The site on this bacterial plasmid stabilization protein poses a mixed chemical problem. Hydrophobic side chains from helices and a strand lie among acidic and basic ones, so a binder must cover greasy surface without stranding the charges beside it.

Target sequence: MSRVIFSPQTDEDLLEIAFYIAQDNPKAADSLLERMERICALNAASPEIGRRRRDLGPELCSFPVDRYGIFYFPTKRGIEVARVLHGARDIPSFF

Starting antibody Fv: VH: EVQLVESGGGLVQPGGSLRLSCAASGFIFRFYDMNWVRQAPGKGLEWVGFIRSELAGDTTEYSTSVKGRFTISRDNSKNTLYLQMNSLRAEDTAVYYCARGNSDDKLDFWGQGTLVTVSS VL: DIQMTQSPSSLSASVGDRVTITCRASSSIDDVHWYQQKPGKAPKLLIYDTSRLFSGVPSRFSGSGSGTDYTLTISSLQPEDFATYYCQQSDSIPYTFGQGTKLEIK

Computed backbone of the complex, before any changes:
């Protein structure tokens, strides 16, 4: 059975994203979080569907959700999510 | 920062009931499995049960020692985990911890616990 | 149910020593997790999935094993490592812990 592990940084990333969006639209924040959760589960089941990001680190993969990227490492049973970052941010500085 | 704060512990007579709460903050609560683990005074850790994440359907499982007497529930809108304990026995005396299950049940963050004493 | 048996139940060691704690499962499992508990405190996760170091845990802690036999190693014991250590399986319900290993530092 595939598994999704969230890093401590991902916990902070998701809260930051949820808070930012919920100030204007709480339902949109909840909808985005739900999609991110489902995308994580999908990538845990099939880690190869994400884009390899060798430019950011060995084994690192990404998958877009809306204007965000989910950055993760494949593991023997699924994925470990390292970060969730808005596409406009300076992505390499986080790795 | 991830924080888990248990409350609701106290002294209760055998056969009584008690409801524990665990307030969660610092993470998206509904994404995680949540566990109860207990520790009798001077003893080791005993898993009590869990409730799975929202995506996994909020399903519950229990240890044999508490099944049928204890009920785990969660309120994802309030970021709160509950343990309803019925038909309490002296052997249920323990510190009760809530613990976050990150993927299955590696219990990566724990609260400080709340003491339940079952004594006549 | 899968029973987890730790050995030793307790040990004393000096600062700088290499310490090994073992955990044996009653049937084959994929992984164990290791926890540290200091007196009066909640447990803390040290190692997950047998060998993966949890965030913020010093590199002197390491884990290994497979099947039924698993170990936690502290390569150079420090004064702050005085604690009780527990292994845990989550392969099957009910989840179970070892009985604990109390580590005392001279």
């Amino acid at each position: 059975m595939s598994r999704v592990i969230f890093s401590p940084q991902t916990d902070e990333d998701l809260l930051e994203i949820a808070f930012y969006i919920a100030q204007d639209n709480p339902k949109a924040a909840d909808s985005l979080l739900e999609r991110m959760e489902r995308i994580c589960a999908l990538n845990a089941a099939s880690p190869e569907i994400g884009r390899r990001r060798r430019d950011l680190g060995p084994e690192l993969c990404s998958f877009p959700v809306d204007r965000y990227g989910i950055f993760y490492f494949p593991t023997k049973r699924g994925i470990e999510v390292a970060r969730v970052l808005h596409g406009a941010r300076d992505i390499p500085s986080f790795f | 920062e991830v924080q888990l704060v248990e409350s609701g512990g106290g002294l209760v007579q055998p056969g009584g009931s008690l409801r524990l709460s665990c307030a969660a903050s610092g993470f998206i609560f509904r994404f995680y499995d949540m566990n109860w683990v207990r520790q009798a005074p001077g003893k080791g850790l005993e898993w009590v049960g869990f409730i799975r994440s929202e995506l996994a359907g909020d399903t519950t499982e229990y240890s044999t020692s508490v099944k049928g007497r204890f009920t785990i529930s969660r309120d994802n809108s309030k970021n709160t985990l509950y343990l309803q304990m019925n038909s309490l026995r002296a052997e249920d005396t323990a510190v009760y911890y809530c613990a976050r299950g990150n993927s299955d049940d590696k219990l990566d963050f724990w609260g400080q616990g709340t003491l339940v004493t079952v004594s006549s | 149910d899968i029973q987890m048996t730790q050995s030793p139940s307790s040990l004393s060691a000096s600062v700088g020593d290499r310490v090994t704690i073992t955990c044996r499962a009653s049937s084959s499992i994929d992984d164990v997790h290791w926890y540290q508990q200091k007196p009066g405190k909640a447990p803390k996760l040290l190692i997950y999935d047998t060998s993966r170091l949890f965030s913020g845990v010093p590199s002197r802690f390491s884990g290994s094993g497979s099947g039924t036999d698993y170990t936690l190693t502290i390569s150079s014991l420090q004064p702050e490592d005085f604690a009780t250590y527990y292994c845990q399986q989550s392969d099957s319900i009910p989840y179970t812990f070892g009985q604990g290993t109390k580590l005392e530092i001279k």

Binder residues carry H: for the heavy chain or L: for the light chain, and unprefixed residues belong to the target. Numbering is sequential along each chain. Every structure and effect on binding described here comes from computation, not experiment.

In the starting model, H:I28 and H:F31 of CDR-H1 together cover F6, L14, L15 and L33. CDR-H3 runs along the strand from R3 to F6 and pairs H:R100 with D11, while the light chain meets K76, R77 and E80. Each step modifies the baseline, meaning the best design so far, and is compared with it.

## Step 1: H:R100Q

H:R100Q, in CDR-H3, scores far below the baseline. The arginine forms a salt bridge with D11 on a target helix, which neutral glutamine cannot reproduce. Losing that pairing is a plausible cause, though the variant cannot be placed reliably on the target.

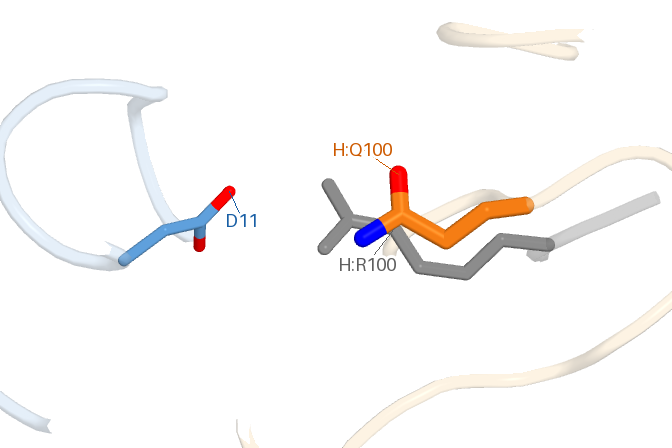
H:R100Q beside D11, with the old side chain in gray, the new one in orange and the target residue in blue. Here and below, any dashes link polar atoms that lie close in one sampled model; the text goes by what most predictions agree on, which may be fewer bonds.

## Step 2: H:F31Y and H:S103V

Together, H:F31Y and H:S103V score far below the baseline. H:F31 sits among F6, L14, L33 and E37, and H:S103 rests against R3 and I5. Tyrosine adds a hydroxyl in a largely nonpolar spot, and valine adds branching beside the strand. The new binding geometry is uncertain, and either change could be responsible.

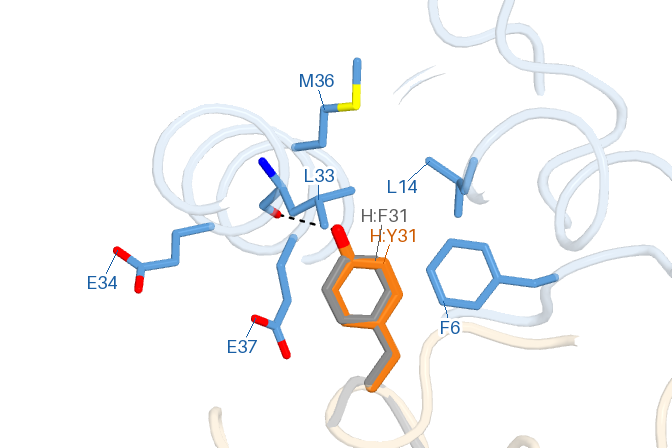
H:F31Y among target residues including F6, L14, L33 and E37.

## Step 3: H:Y32F and H:N102Q

The pair H:Y32F and H:N102Q scores above the baseline, and both changes are carried forward. In CDR-H1, H:F32 keeps the contact with F6 but gives up tyrosine's hydrogen bond to D11. In CDR-H3, the longer H:Q102 still lies against I5 and hydrogen-bonds to the F6 backbone.

Elsewhere, H:S103 gains a hydrogen bond to the V4 backbone, H:D104 reaches I5, and L:D30 forms a salt bridge with R77. This suggests that CDR-H3 settles better along the strand, but neither change can be credited alone.

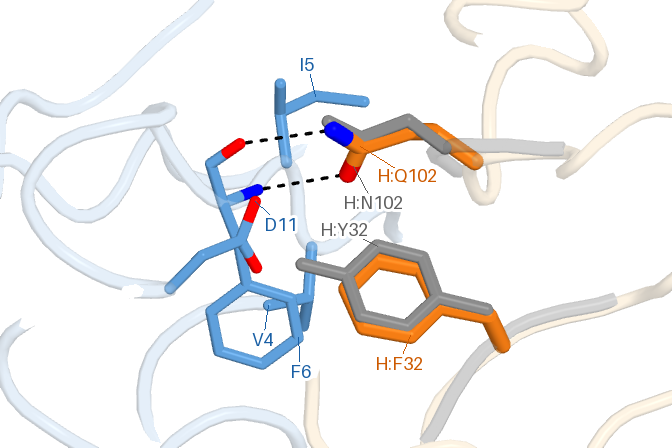
H:N102Q and H:Y32F with V4, I5, F6 and D11.

## Step 4: H:I28L and H:Q102F

With H:I28L and H:Q102F, the design scores far below the baseline. Leucine reshapes the side chain that covers L14, L15 and L33, while phenylalanine removes the polar amide next to the F6 backbone. Either could disturb the fit, and no dependable model of the complex emerges to separate them.

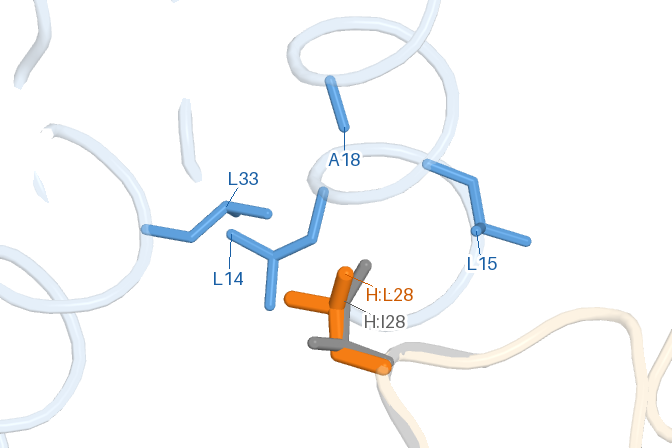
H:I28L laid onto the earlier design's pose, near L14, L15, A18 and L33.

## Step 5: H:D58E

H:D58E, in CDR-H2, scores above the baseline and is kept. The side chain retains its negative charge and grows by a methylene. Neither version makes lasting contact with the target, so the contacts do not explain the gain.

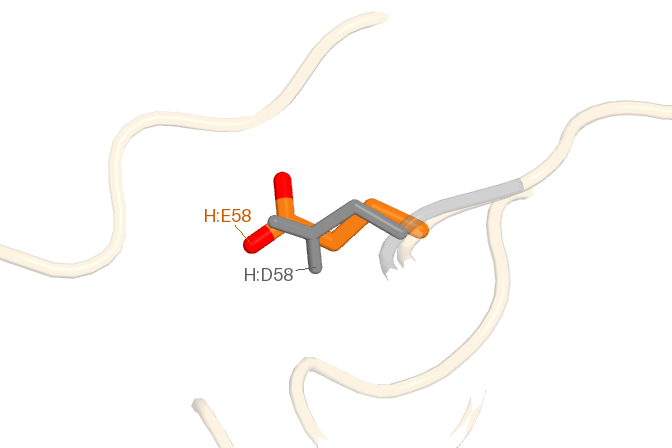
H:D58E, with no target residue close enough to be drawn.

## Step 6: H:D104S

The CDR-H3 change H:D104S scores far below the baseline. Aspartate lies against R3 and I5, whereas serine has no stable hold on the target. H:D105 picks up a salt bridge with R3, and L:D31 one with K76, without making up the difference. An acid at H:104 may suit this basic neighborhood in a way that nearby acids cannot replace.

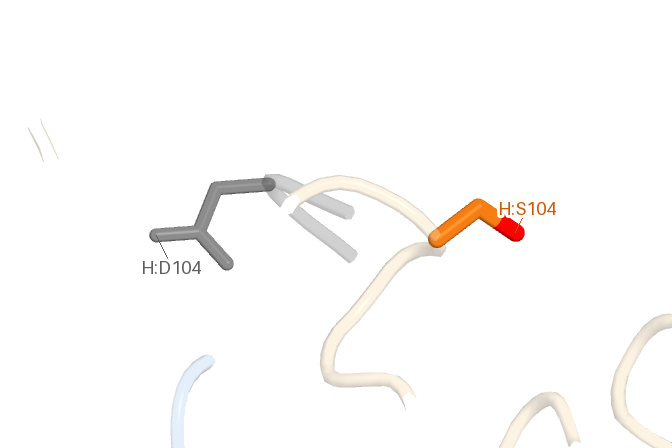
H:D104S, with the old binder laid onto the new pose and no target residue near enough to be drawn.

## Step 7: H:I28E

H:I28E puts the score far below the baseline. Isoleucine covers L14, L15 and L33, helical leucines that offer a carboxylate no partner. The cost of burying a charge is the likely reason, although the variant's placement is too uncertain to show it.

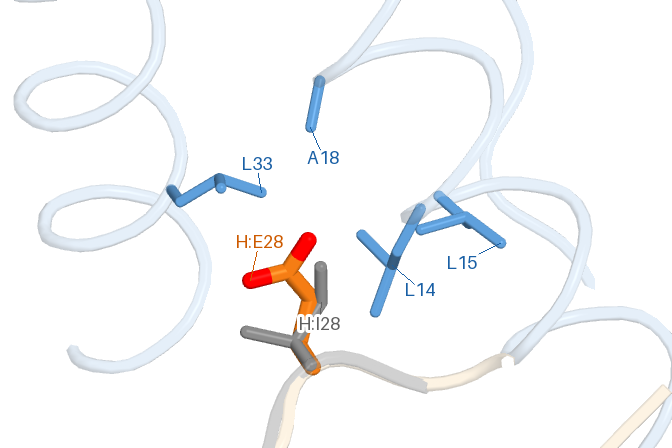
H:I28E facing L14, L15, A18 and L33.

## Step 8: H:S103G

H:S103G scores about level with the baseline, so serine stays. Serine touches R3 and hydrogen-bonds to the V4 backbone, while glycine only grazes R3, V4 and I5. Meanwhile H:D104 trades its I5 contact for salt bridges with R3 and R77, and H:K106 moves against I5. The loop's rearrangement appears to offset the loss.

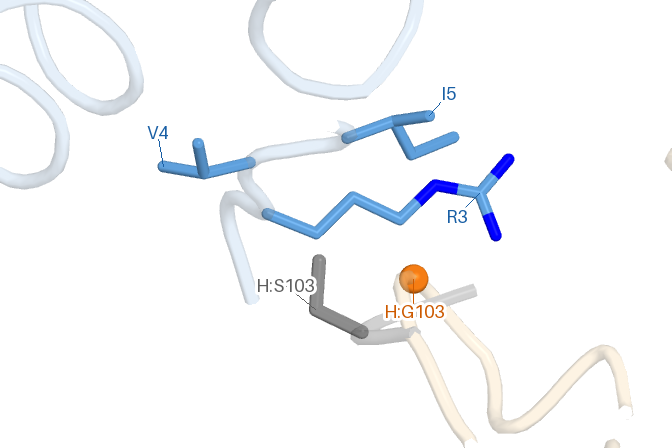
H:S103G alongside R3, V4 and I5.

## Step 9: H:S103T

At the same position, H:S103T scores far below the baseline. Threonine preserves the hydrogen bond to the V4 backbone but loses the R3 contact. Since glycine is tolerated with little contact of its own, crowding by the added methyl group seems the better explanation.

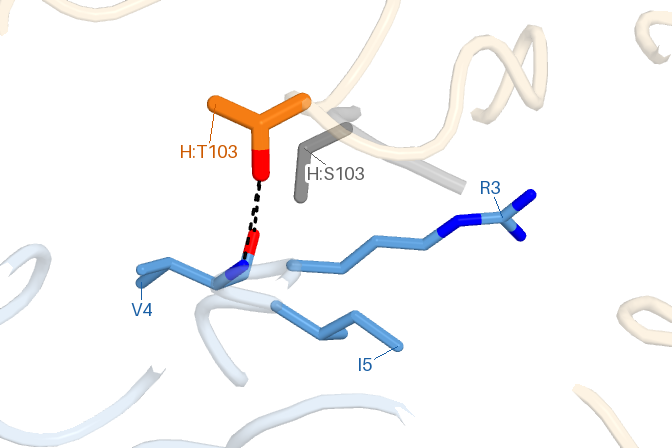
H:S103T next to R3, V4 and I5.

## Step 10: H:F31N and L:S55L

Combining H:F31N with L:S55L gives a score far below the baseline. A small polar amide replaces the ring seated among F6, L14, L33 and E37, and a bulkier leucine replaces the CDR-L2 serine touching P8. The resulting pose is unreliable, and the two effects cannot be disentangled.

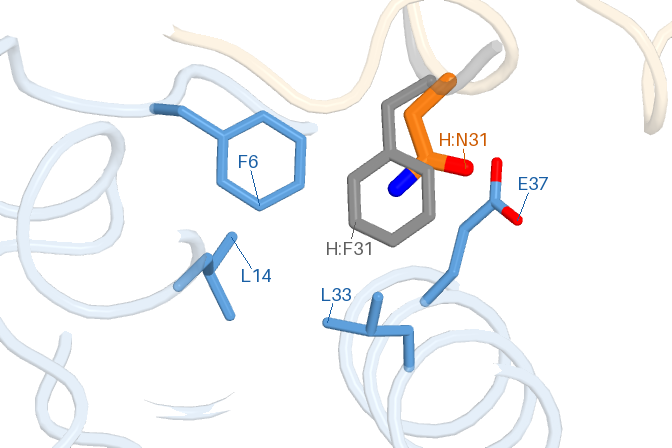
H:F31N laid onto the earlier design's pose, with F6, L14, L33 and E37.

## Step 11: H:I28V and L:Y48N

The variant carrying H:I28V and L:Y48N scores below the baseline. The shorter valine still meets L14 and L33 but no longer reaches L15. In the light-chain framework, asparagine loses tyrosine's hydrogen bond to E80, and L:S55 also leaves P8. Both chains shed contacts, so the drop cannot be assigned to one change.

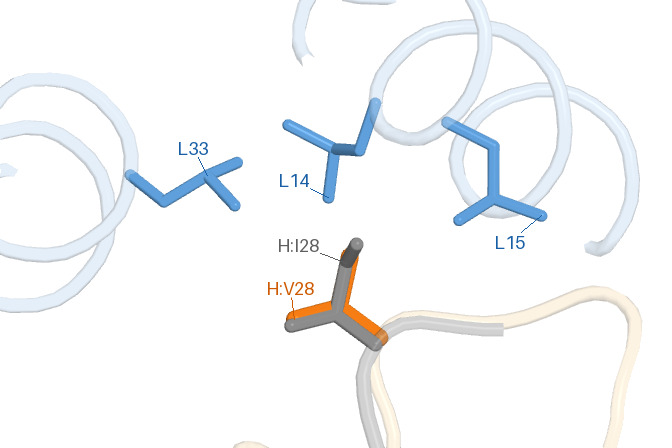
H:I28V with L14, L15 and L33.

## Step 12: H:D104H

H:D104H scores far below the baseline. The aspartate's contacts with R3 and I5 give way to a faint brush with M1. Histidine is larger than aspartate and serine is smaller, yet both fare poorly, which points to a need for the carboxylate's charge or shape.

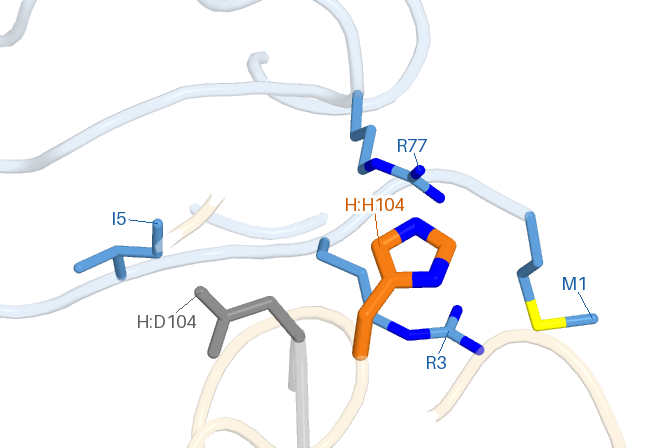
H:D104H with M1, R3, I5 and R77.

## Step 13: H:R100Q

Tried on the current baseline, H:R100Q again scores far below it. This time the model shows glutamine only just reaching D11, where arginine makes a salt bridge. H:F109 gains a contact with P8, but that apparently cannot stand in for the charge pair.

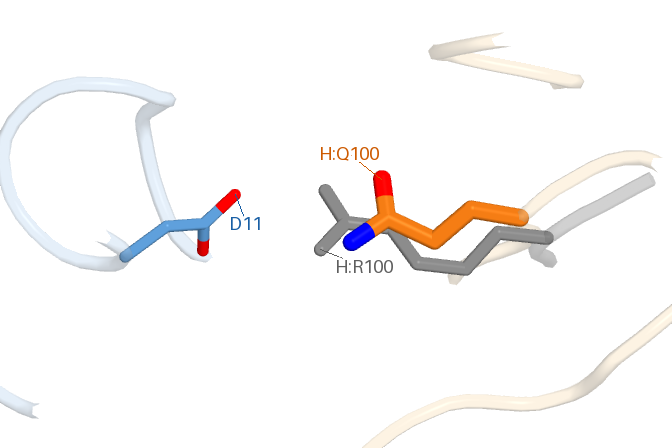
H:R100Q and the target's D11.

## Step 14: L:S55V

L:S55V leaves the score essentially unchanged and is not adopted. Valine rests against P8 just as serine does. Proline's ring offers no hydrogen-bonding partner, which may be why the contact does not depend on a hydroxyl.

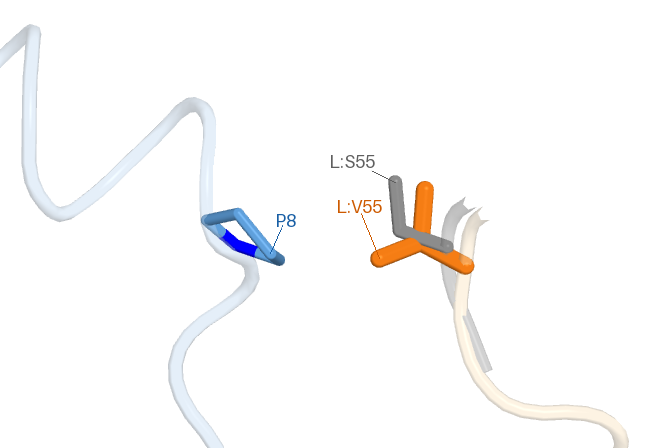
L:S55V beside P8.

## Step 15: L:D49V

In CDR-L2, L:D49V scores far below the baseline. Aspartate only skims R3 and I5, and valine makes no persistent contact. So small a difference in contact does not explain so large a drop. The negative charge may matter near R3, or may help organize the neighboring loops.

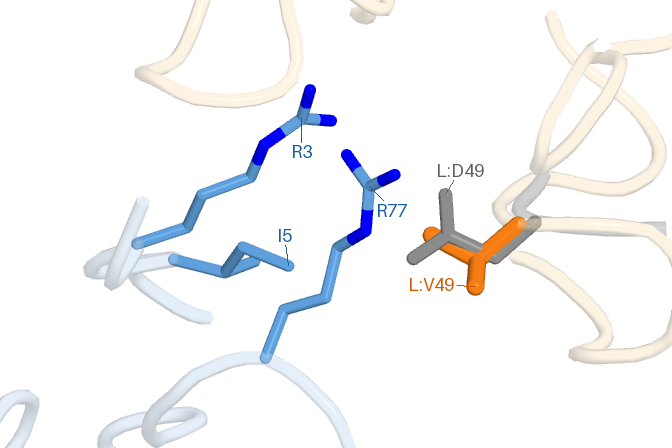
L:D49V near R3, I5 and R77.

## Step 16: H:F31L

On its own, H:F31L scores far below the baseline. Phenylalanine spans F6, L14, L33 and E37, and with leucine the complex has no well-defined arrangement. Hydrophobicity alone seems insufficient here, and the ring's size and flatness probably matter.

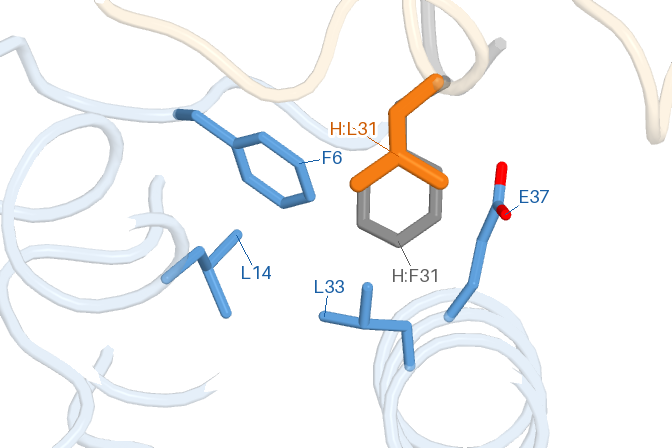
H:F31L among F6, L14, L33 and E37.

## Step 17: H:L55A

H:L55A, in CDR-H2, scores above the baseline and becomes part of it. Leucine presses against E37 and R38, whereas alanine scarcely reaches E37. A bulky nonpolar group may be a poor neighbor for these charged residues, and trimming it could leave them more room or better access to water.

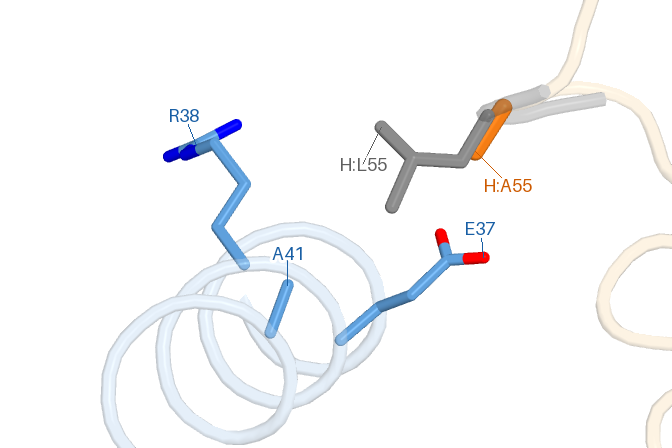
H:L55A with E37, R38 and A41.

## Step 18: H:S103M

With H:S103M, the score falls far below the baseline. Methionine leans on V4 but loses serine's R3 contact and its hydrogen bond to the V4 backbone. L:F54 also parts from P8. As with threonine, extra bulk here probably disturbs the fit along the strand.

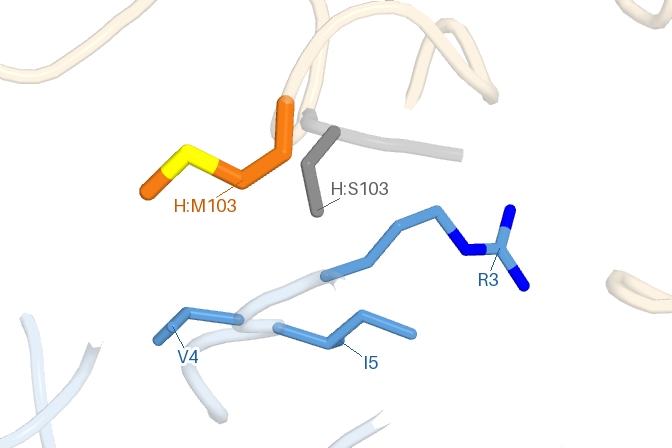
H:S103M alongside R3, V4 and I5.

## The resulting design

The best design carries H:Y32F, H:L55A, H:D58E and H:N102Q, with the light chain unchanged. It scores far above the starting design, and its interface is predicted with confidence.

Final sequence: VH: EVQLVESGGGLVQPGGSLRLSCAASGFIFRFFDMNWVRQAPGKGLEWVGFIRSEAAGETTEYSTSVKGRFTISRDNSKNTLYLQMNSLRAEDTAVYYCARGQSDDKLDFWGQGTLVTVSS VL: DIQMTQSPSSLSASVGDRVTITCRASSSIDDVHWYQQKPGKAPKLLIYDTSRLFSGVPSRFSGSGSGTDYTLTISSLQPEDFATYYCQQSDSIPYTFGQGTKLEIK

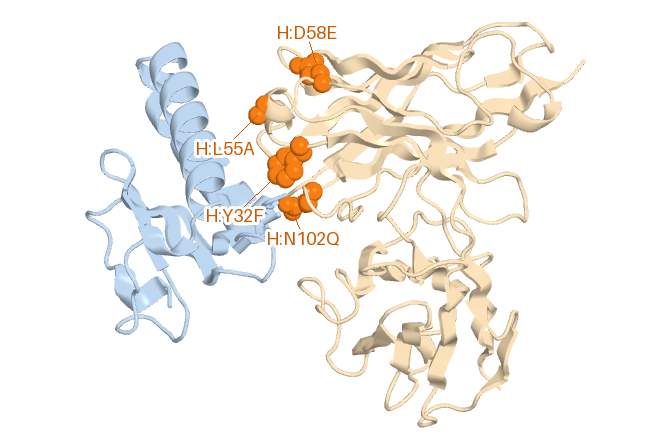
The whole final complex, with the target in pale blue, the binder in pale orange and the side chains that differ from the start as orange spheres.

## What this target wants

On the patch formed by F6, L14, L15 and L33, the predictions favor closely fitted nonpolar side chains: isoleucine at H:28 and phenylalanine at H:31. They disfavor an acid at the first and even leucine at the second. Beside the patch, they favor arginine at H:100 to pair with D11. Phenylalanine at H:32 and glutamine at H:102 both meet F6 and are supported only as a pair.

Along the strand, the modelled interface uses hydrogen bonds from H:Q102 and H:S103 to the target backbone. H:103 does best small, as serine or glycine, and aspartate is preferred at H:104 and L:49, near R3. The light chain adds L:D30 against R77, L:Y48 and L:R52 against E80, and L:F54 against P8, though none of these is tested alone. L:55 accepts serine or valine.

In CDR-H2, the predictions favor alanine over leucine at H:55, beside E37 and R38, and glutamate at H:58 for reasons the contacts leave open. They argue most strongly against putting charge on the leucine patch, shrinking H:F31, adding bulk at H:103, and removing the charged side chains of H:R100, H:D104 or L:D49.